A tyrosine sits on a strand of the target, a DUF503 domain-containing protein from an unclassified Fusibacter, and the site offered to a nanobody spreads around it. All structures here are computer models of the pair, and every outcome is a prediction drawn from them, with nothing measured.

Target sequence: MEEDLMTIAVMTVILYTPMCHDLKCKRRIVKSTKDKLSGHFNVSVAECDYHEDYHRALIGIAMIGSDARYLEAKIQTVINFLEKTVTVDFDIVEQTIEKW

Starting nanobody: EVQLVESGGGTVQPGGSLRLSCEVSGTNIRILRAGWDRQAPGKQRELVATISSRGKTYYADSVKGRFAISRDKDKNTVYLEMNNLKPEDTAVYYCDVIVLFLLTSRLSVSWGQGTQVTVSS

Swaps always refer to the binder, numbered sequentially rather than by an antibody scheme.

## Round 1

The starting nanobody cannot be placed reliably, so its contacts are unknown. How is p.Ser53Ala + p.Tyr58Asn + p.Asp96Thr, spanning CDR2 and CDR3, predicted to fare against it?

It fares worse and is dropped. Its placement is also uncertain, so contacts offer no explanation.

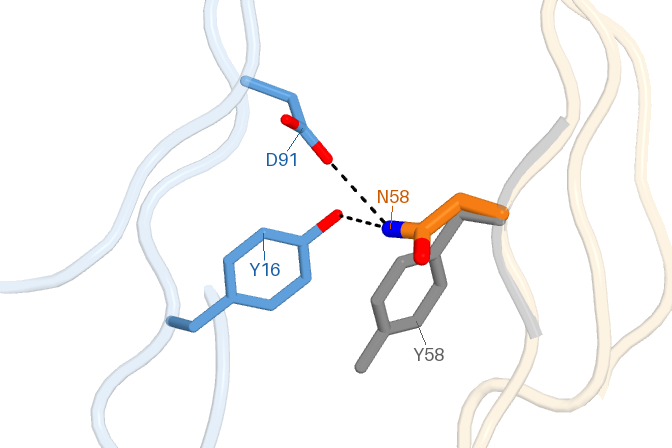
p.Tyr58Asn near target Tyr16 and Asp91, with the old binder laid onto the new pose (old side chain gray, new orange, target blue). Each close-up shows one of several predicted models, with close polar atoms joined by dashes; the text goes by what most predictions agree on, which may be fewer bonds.

## Round 2

Arg33, in CDR1, has no established partner. Does p.Arg33Tyr outperform the starting design in predicted binding?

Yes, by far, and it becomes the best design so far. A credible pose emerges, with Tyr33 against target Tyr16. An aromatic ring probably suits that neighbor better than a flexible, charged chain.

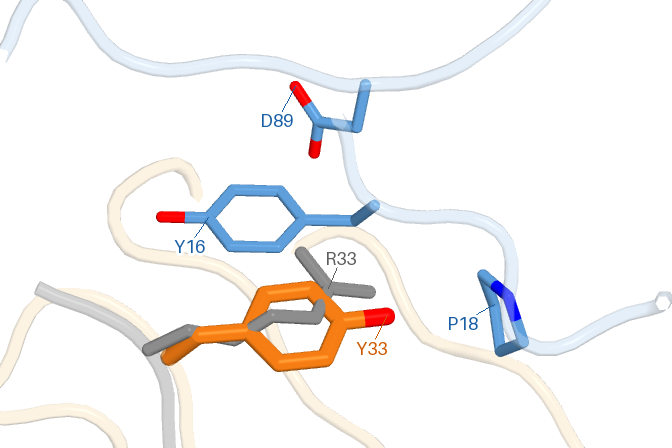
p.Arg33Tyr with target Tyr16, Pro18 and Asp89.

## Round 3

CDR3's Ser105 rests against target Glu94. Does p.Ser105Arg raise predicted binding?

It doesn't; binding is flat, and serine stays. Arginine keeps that contact and hydrogen-bonds to the backbone of target Val93, perhaps gaining too little to pay for immobilizing a long side chain.

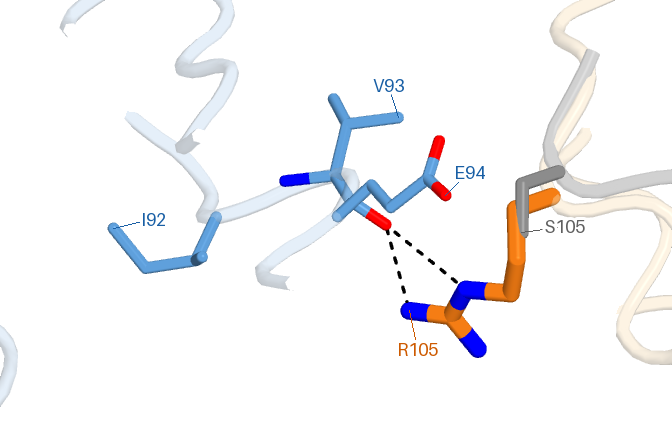
p.Ser105Arg with target Ile92, Val93 and Glu94.

## Round 4

Binder Tyr33 touches target Tyr16, Lys56 (CDR2) meets Asp89, and Leu100 (CDR3) grazes Val93. Is modelled binding enhanced by p.Tyr33Met + p.Lys56His + p.Leu100Trp?

No, it is diminished, and the swaps are discarded. Methionine still touches Tyr16, histidine hydrogen-bonds to Asp89, and tryptophan covers Val93 and Glu94. But binder Asp96 loses its salt bridge to target Arg56. That loss, or the missing ring at 33, may outweigh the gains.

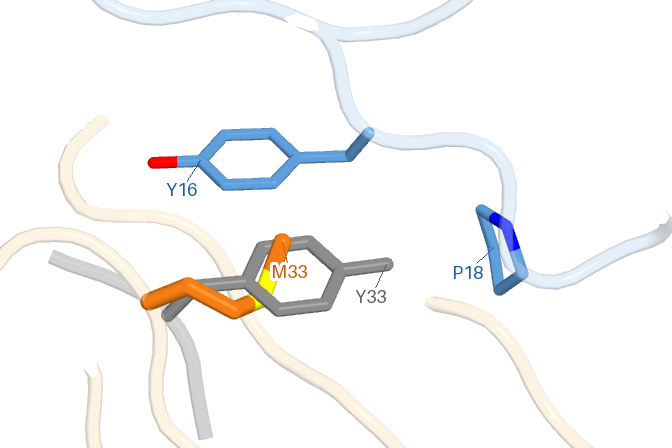
p.Tyr33Met with target Tyr16 and Pro18.

## Round 5

In CDR2, Ser52 hydrogen-bonds to target Asp89 and Arg54 pairs with Glu83; CDR3's Ile98 contacts Ile14, Tyr16 and Arg56. How should p.Ser52Phe + p.Arg54Lys + p.Ile98Lys fare?

Far worse, by prediction, so it is rejected. The pose becomes unreliable. Lysine beside target Arg56 could be repelled, though no swap is tested separately.

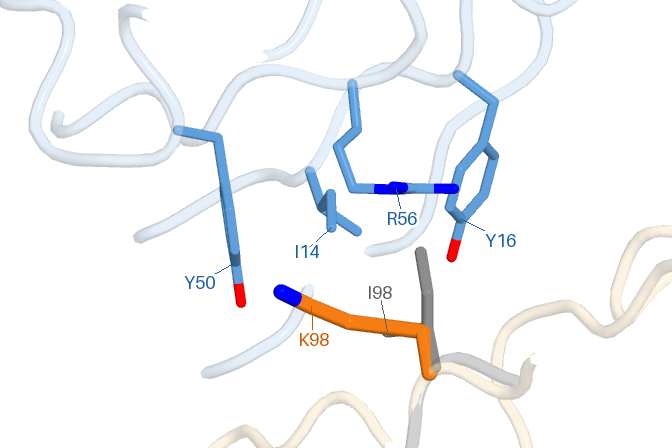
p.Ile98Lys, laid onto the earlier design's pose, with target Ile14, Tyr16, Tyr50 and Arg56.

## Round 6

CDR3's Leu107 lies against target Val93. Is p.Leu107Lys expected to outperform the best design so far?

No, it underperforms badly, and leucine stays. Lysine touches target Leu58 and Val93, while binder Ser105 loses Glu94. Putting a charge on this greasy patch is probably costly.

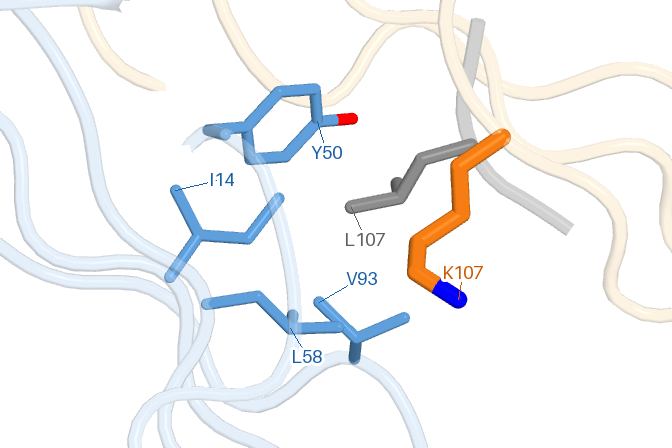
p.Leu107Lys with target Ile14, Tyr50, Leu58 and Val93.

## Round 7

Binder Lys56 leans on target Asp89. Say whether p.Lys56Asn raises predicted binding.

It does, and it is kept. Asparagine adds a hydrogen bond to Asp89, while binder Leu32 and Ser52 settle against target Asp91 and Asp89, respectively. The short amide seems better positioned than lysine, which formed no salt bridge.

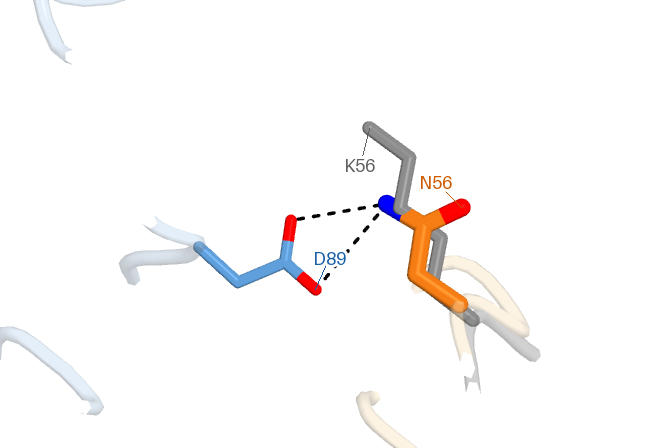
p.Lys56Asn with target Asp89.

## Round 8

Binder Ile98 touches target Ile14, Tyr16 and Arg56, and Leu100 skims Val93. Does p.Ile98Asp + p.Leu100Asp enhance computed binding?

No, it is essentially unaltered, and neither is kept. Asp98 hydrogen-bonds to Tyr16 and forms a salt bridge with Arg56, while Asp100 remains peripheral. The new bonds may only repay the cost of stripping water from a charge.

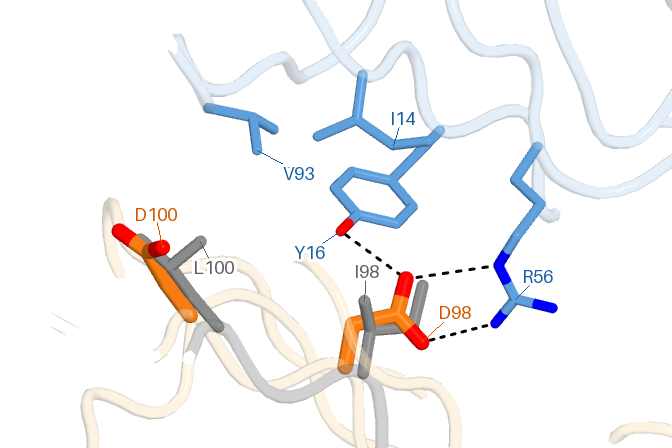
p.Ile98Asp + p.Leu100Asp with target Ile14, Tyr16, Arg56 and Val93.

## Round 9

Binder Ser105 still touches target Glu94. How does p.Ser105Arg fare in the model now that Asn56 is present?

About equally, so serine remains. The hydrogen bond to target Val93's backbone returns without evident benefit.

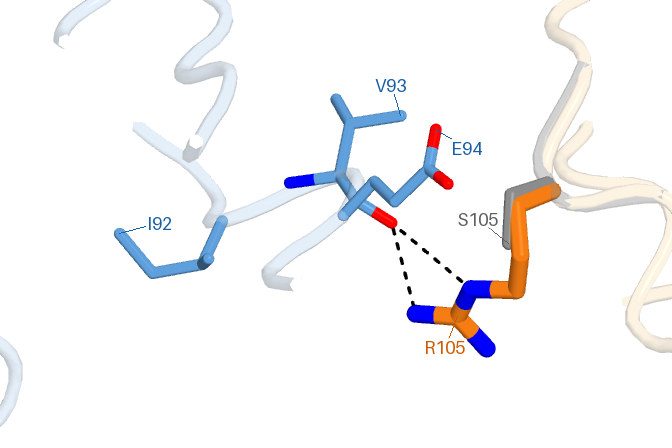
p.Ser105Arg beside target Ile92, Val93 and Glu94.

## Round 10

Binder Ile98 sits against target Ile14, Tyr16 and Arg56, and Val109, also in CDR3, against Tyr50. Does p.Ile98Thr + p.Val109Ser outperform the best design so far?

Yes, in the prediction, and both carry forward. Thr98 trades its packing for a hydrogen bond to Arg56; Ser109 keeps touching Tyr50 and hydrogen-bonds to it. Small hydroxyl groups plausibly suit these polar partners, though the credit cannot be divided.

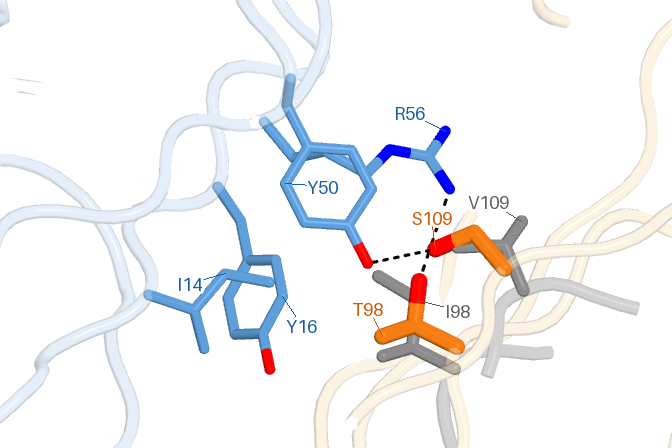
p.Ile98Thr + p.Val109Ser with target Ile14, Tyr16, Tyr50 and Arg56.

## Round 11

In this updated CDR3, Ser105 again meets target Glu94. Does p.Ser105Arg raise expected binding here?

It doesn't; binding is level, and the swap is dropped. Arginine reaches the Val93 backbone as before, but forms no salt bridge with Glu94.

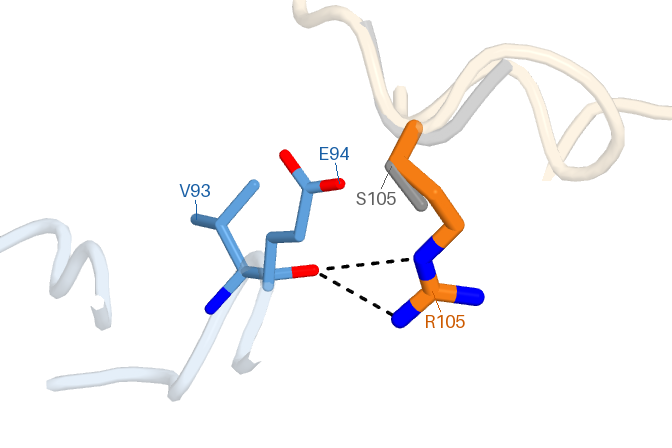
p.Ser105Arg with target Val93 and Glu94.

## Round 12

Binder Ser105 contacts target Glu94, and nearby Ser108 brushes Tyr50. Is predicted binding enhanced by p.Ser105Asn + p.Ser108Glu?

No, it is essentially unchanged, and both serines stay. The contacts are the same, suggesting tolerant positions at the rim.

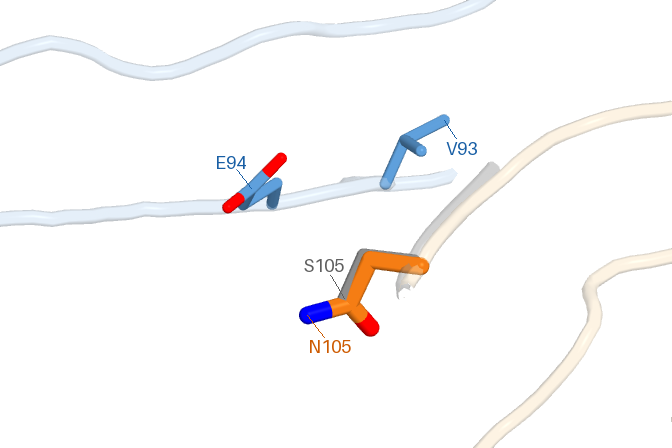
p.Ser105Asn with target Val93 and Glu94.

## Round 13

CDR2's Thr50 only just reaches target Pro18. How is p.Thr50Val predicted to fare?

About equally, and it is not adopted. Valine sits more snugly on the proline, but replacing a hydroxyl with a methyl apparently adds little.

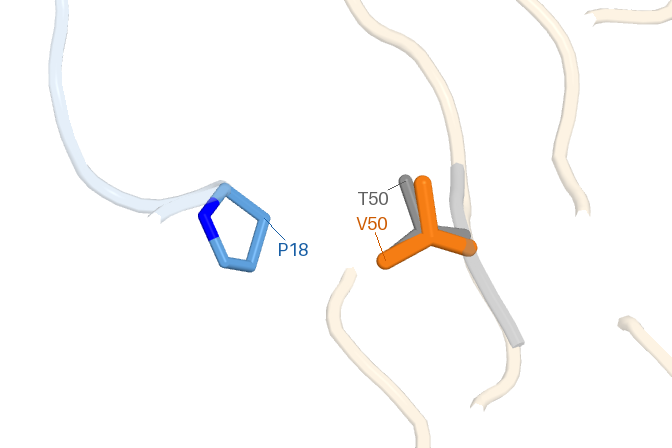
p.Thr50Val with target Pro18.

## Round 14

Binder Thr50 grazes target Pro18, Ser52 hydrogen-bonds to Asp89, and CDR3's Phe101 has no consistent partner. Does p.Thr50Val + p.Ser52Leu + p.Phe101Tyr outperform the best design so far in the model?

Yes, and all three are kept. Leu52 gives up the hydrogen bond but lies against both Tyr16 and Asp89. Binder Tyr33 now also reaches target His55 and Arg56, while Leu32 loosens from Asp91. With Val50 marginal and Tyr101 unengaged, leucine's packing is the likeliest cause, though it is not isolated.

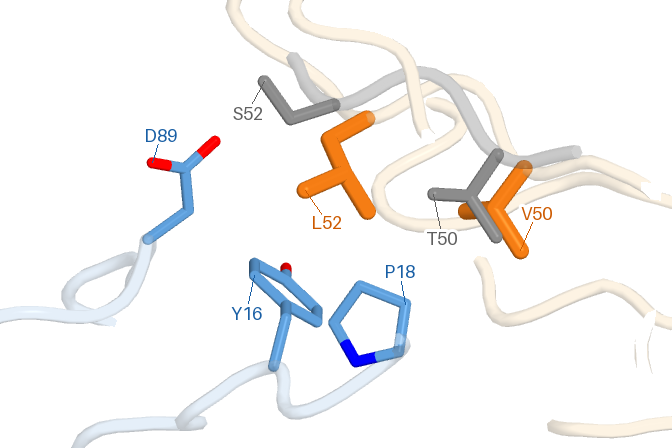
p.Ser52Leu + p.Thr50Val with target Tyr16, Pro18 and Asp89.

## Round 15

Binder Thr98 hydrogen-bonds to target Arg56, and Ser105 touches Glu94. Say whether p.Thr98Val + p.Ser105Asn raises predicted binding.

It doesn't; it lowers it, and the pair is dropped. Valine touches Arg56 but cannot hydrogen-bond with its side chain. Asn105 keeps the Glu94 contact and seemed harmless in round 12, so suspicion falls on the lost hydroxyl at 98.

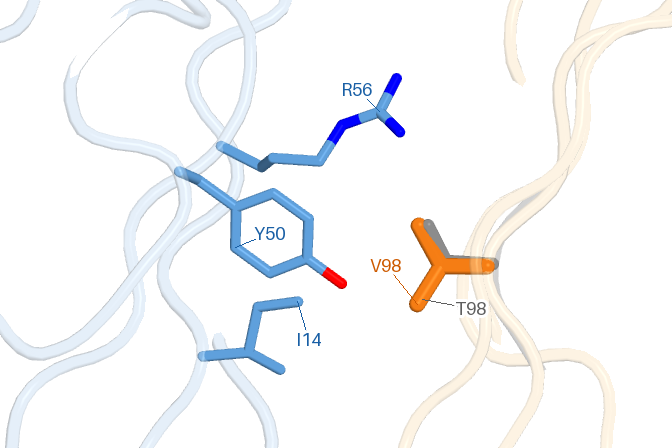
p.Thr98Val with target Ile14, Tyr50 and Arg56.

## Round 16

CDR2's Tyr58 covers target Pro18 and Met19, while binder Leu100 skims Val93 and Ser105 meets Glu94. Is modelled binding enhanced by p.Tyr58Ser + p.Leu100Trp + p.Ser105Trp?

No, it is sharply diminished, and the variant is discarded. It has no dependable pose. Losing the ring over Pro18 and Met19, crowding from the tryptophans, or both could be responsible.

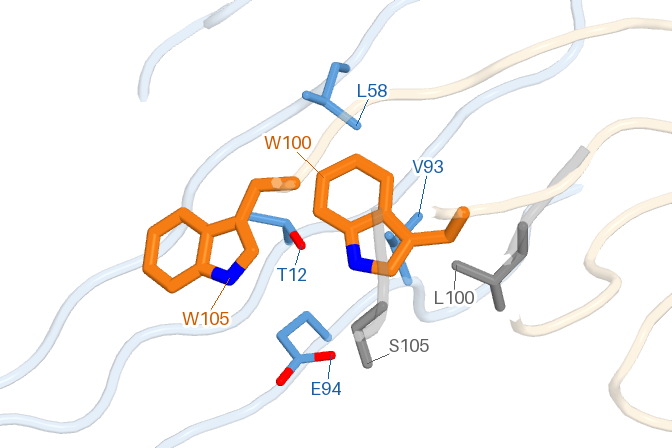
p.Leu100Trp + p.Ser105Trp with target Thr12, Leu58, Val93 and Glu94.

## Round 17

Binder Leu100 makes only glancing contact with target Val93. How is p.Leu100Asn expected to fare?

About equally, so leucine stays. Asparagine is just as loosely engaged, suggesting this position contributes little.

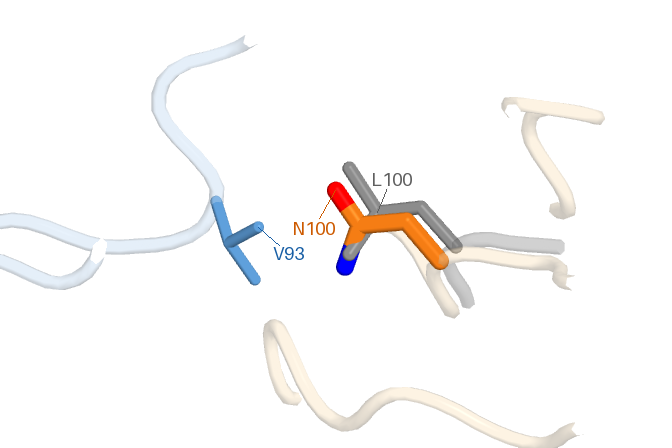
p.Leu100Asn with target Val93.

## Round 18

CDR1's Leu32 brushes target Ile14, Tyr16 and Asp91; binder Tyr33 contacts Tyr16, His55 and Arg56; Ser105 touches Glu94. Does p.Leu32Val + p.Tyr33Phe + p.Ser105Ala outperform the best design so far?

No, it is predicted to underperform greatly and is rejected. Val32 makes a backbone hydrogen bond to Tyr16, Phe33 loses His55, and Ala105 keeps Glu94. Given the tolerance at 105, the smaller side chain at 32 or the missing hydroxyl at 33 seems more likely to blame.

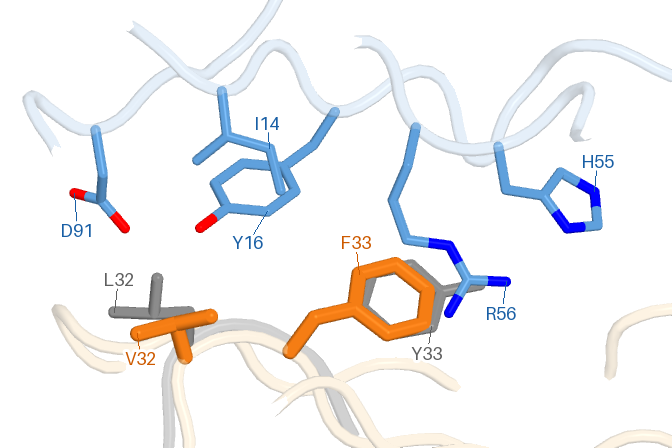
p.Tyr33Phe + p.Leu32Val with target Ile14, Tyr16, His55, Arg56 and Asp91.

## Round 19

Binder Leu32 lightly touches target Ile14, Tyr16 and Asp91. Does p.Leu32Glu raise computed binding?

It doesn't; it lowers it steeply, and leucine stays. Glutamate hydrogen-bonds to Tyr16 through backbone and side chain, but brings negative charge close to Asp91, and binder Asn56 no longer rests against Asp89. Repulsion probably outweighs the new bonds.

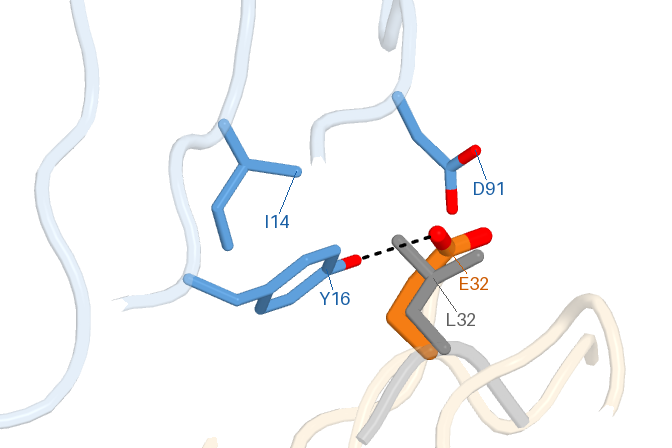
p.Leu32Glu with target Ile14, Tyr16 and Asp91.

## What the target asks of a binder

The best design overall comes from round 14 and is predicted to bind far better than the start, with a confidently modelled interface. It carries p.Arg33Tyr + p.Thr50Val + p.Ser52Leu + p.Lys56Asn + p.Ile98Thr + p.Phe101Tyr + p.Val109Ser.

Final nanobody: EVQLVESGGGTVQPGGSLRLSCEVSGTNIRILYAGWDRQAPGKQRELVAVILSRGNTYYADSVKGRFAISRDKDKNTVYLEMNNLKPEDTAVYYCDVTVLYLLTSRLSSSWGQGTQVTVSS

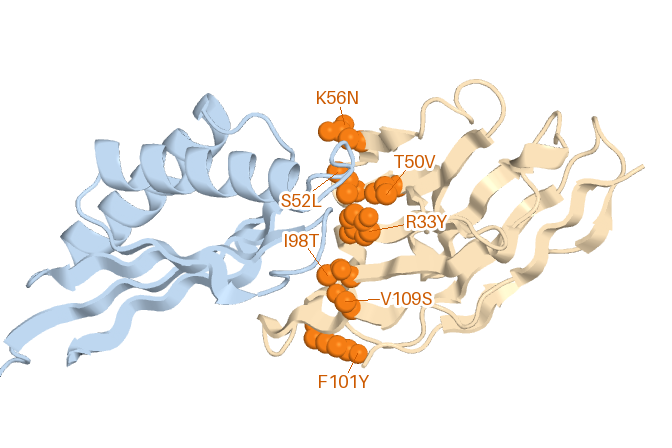
The whole final complex, target pale blue and binder pale orange, with side chains that differ from the start as orange spheres.

The predictions favor aromatic and nonpolar cover around target Tyr16, chiefly from binder Tyr33, with Leu52 alongside. Binder Tyr58 and framework Leu47 cover target Pro18, and Leu107 supplies a hydrophobic partner for Leu58 and Val93.

Polar target residues appear to suit short hydrogen-bonding side chains: binder Asn56 for Asp89, Ser53 for Asp91, Thr98 for Arg56 and Ser109 for Tyr50. Salt bridges join binder Arg54 to target Glu83 and Asp91, and binder Asp96 to target Arg56, though neither binder residue is tested alone.

Binder positions 100, 105 and 108 accept several substitutions without predicted gain. The models argue against lysine at 107 and glutamate at 32 and, less directly, against losing Tyr33, Tyr58 or the hydroxyl at 98, or crowding CDR3 with tryptophans.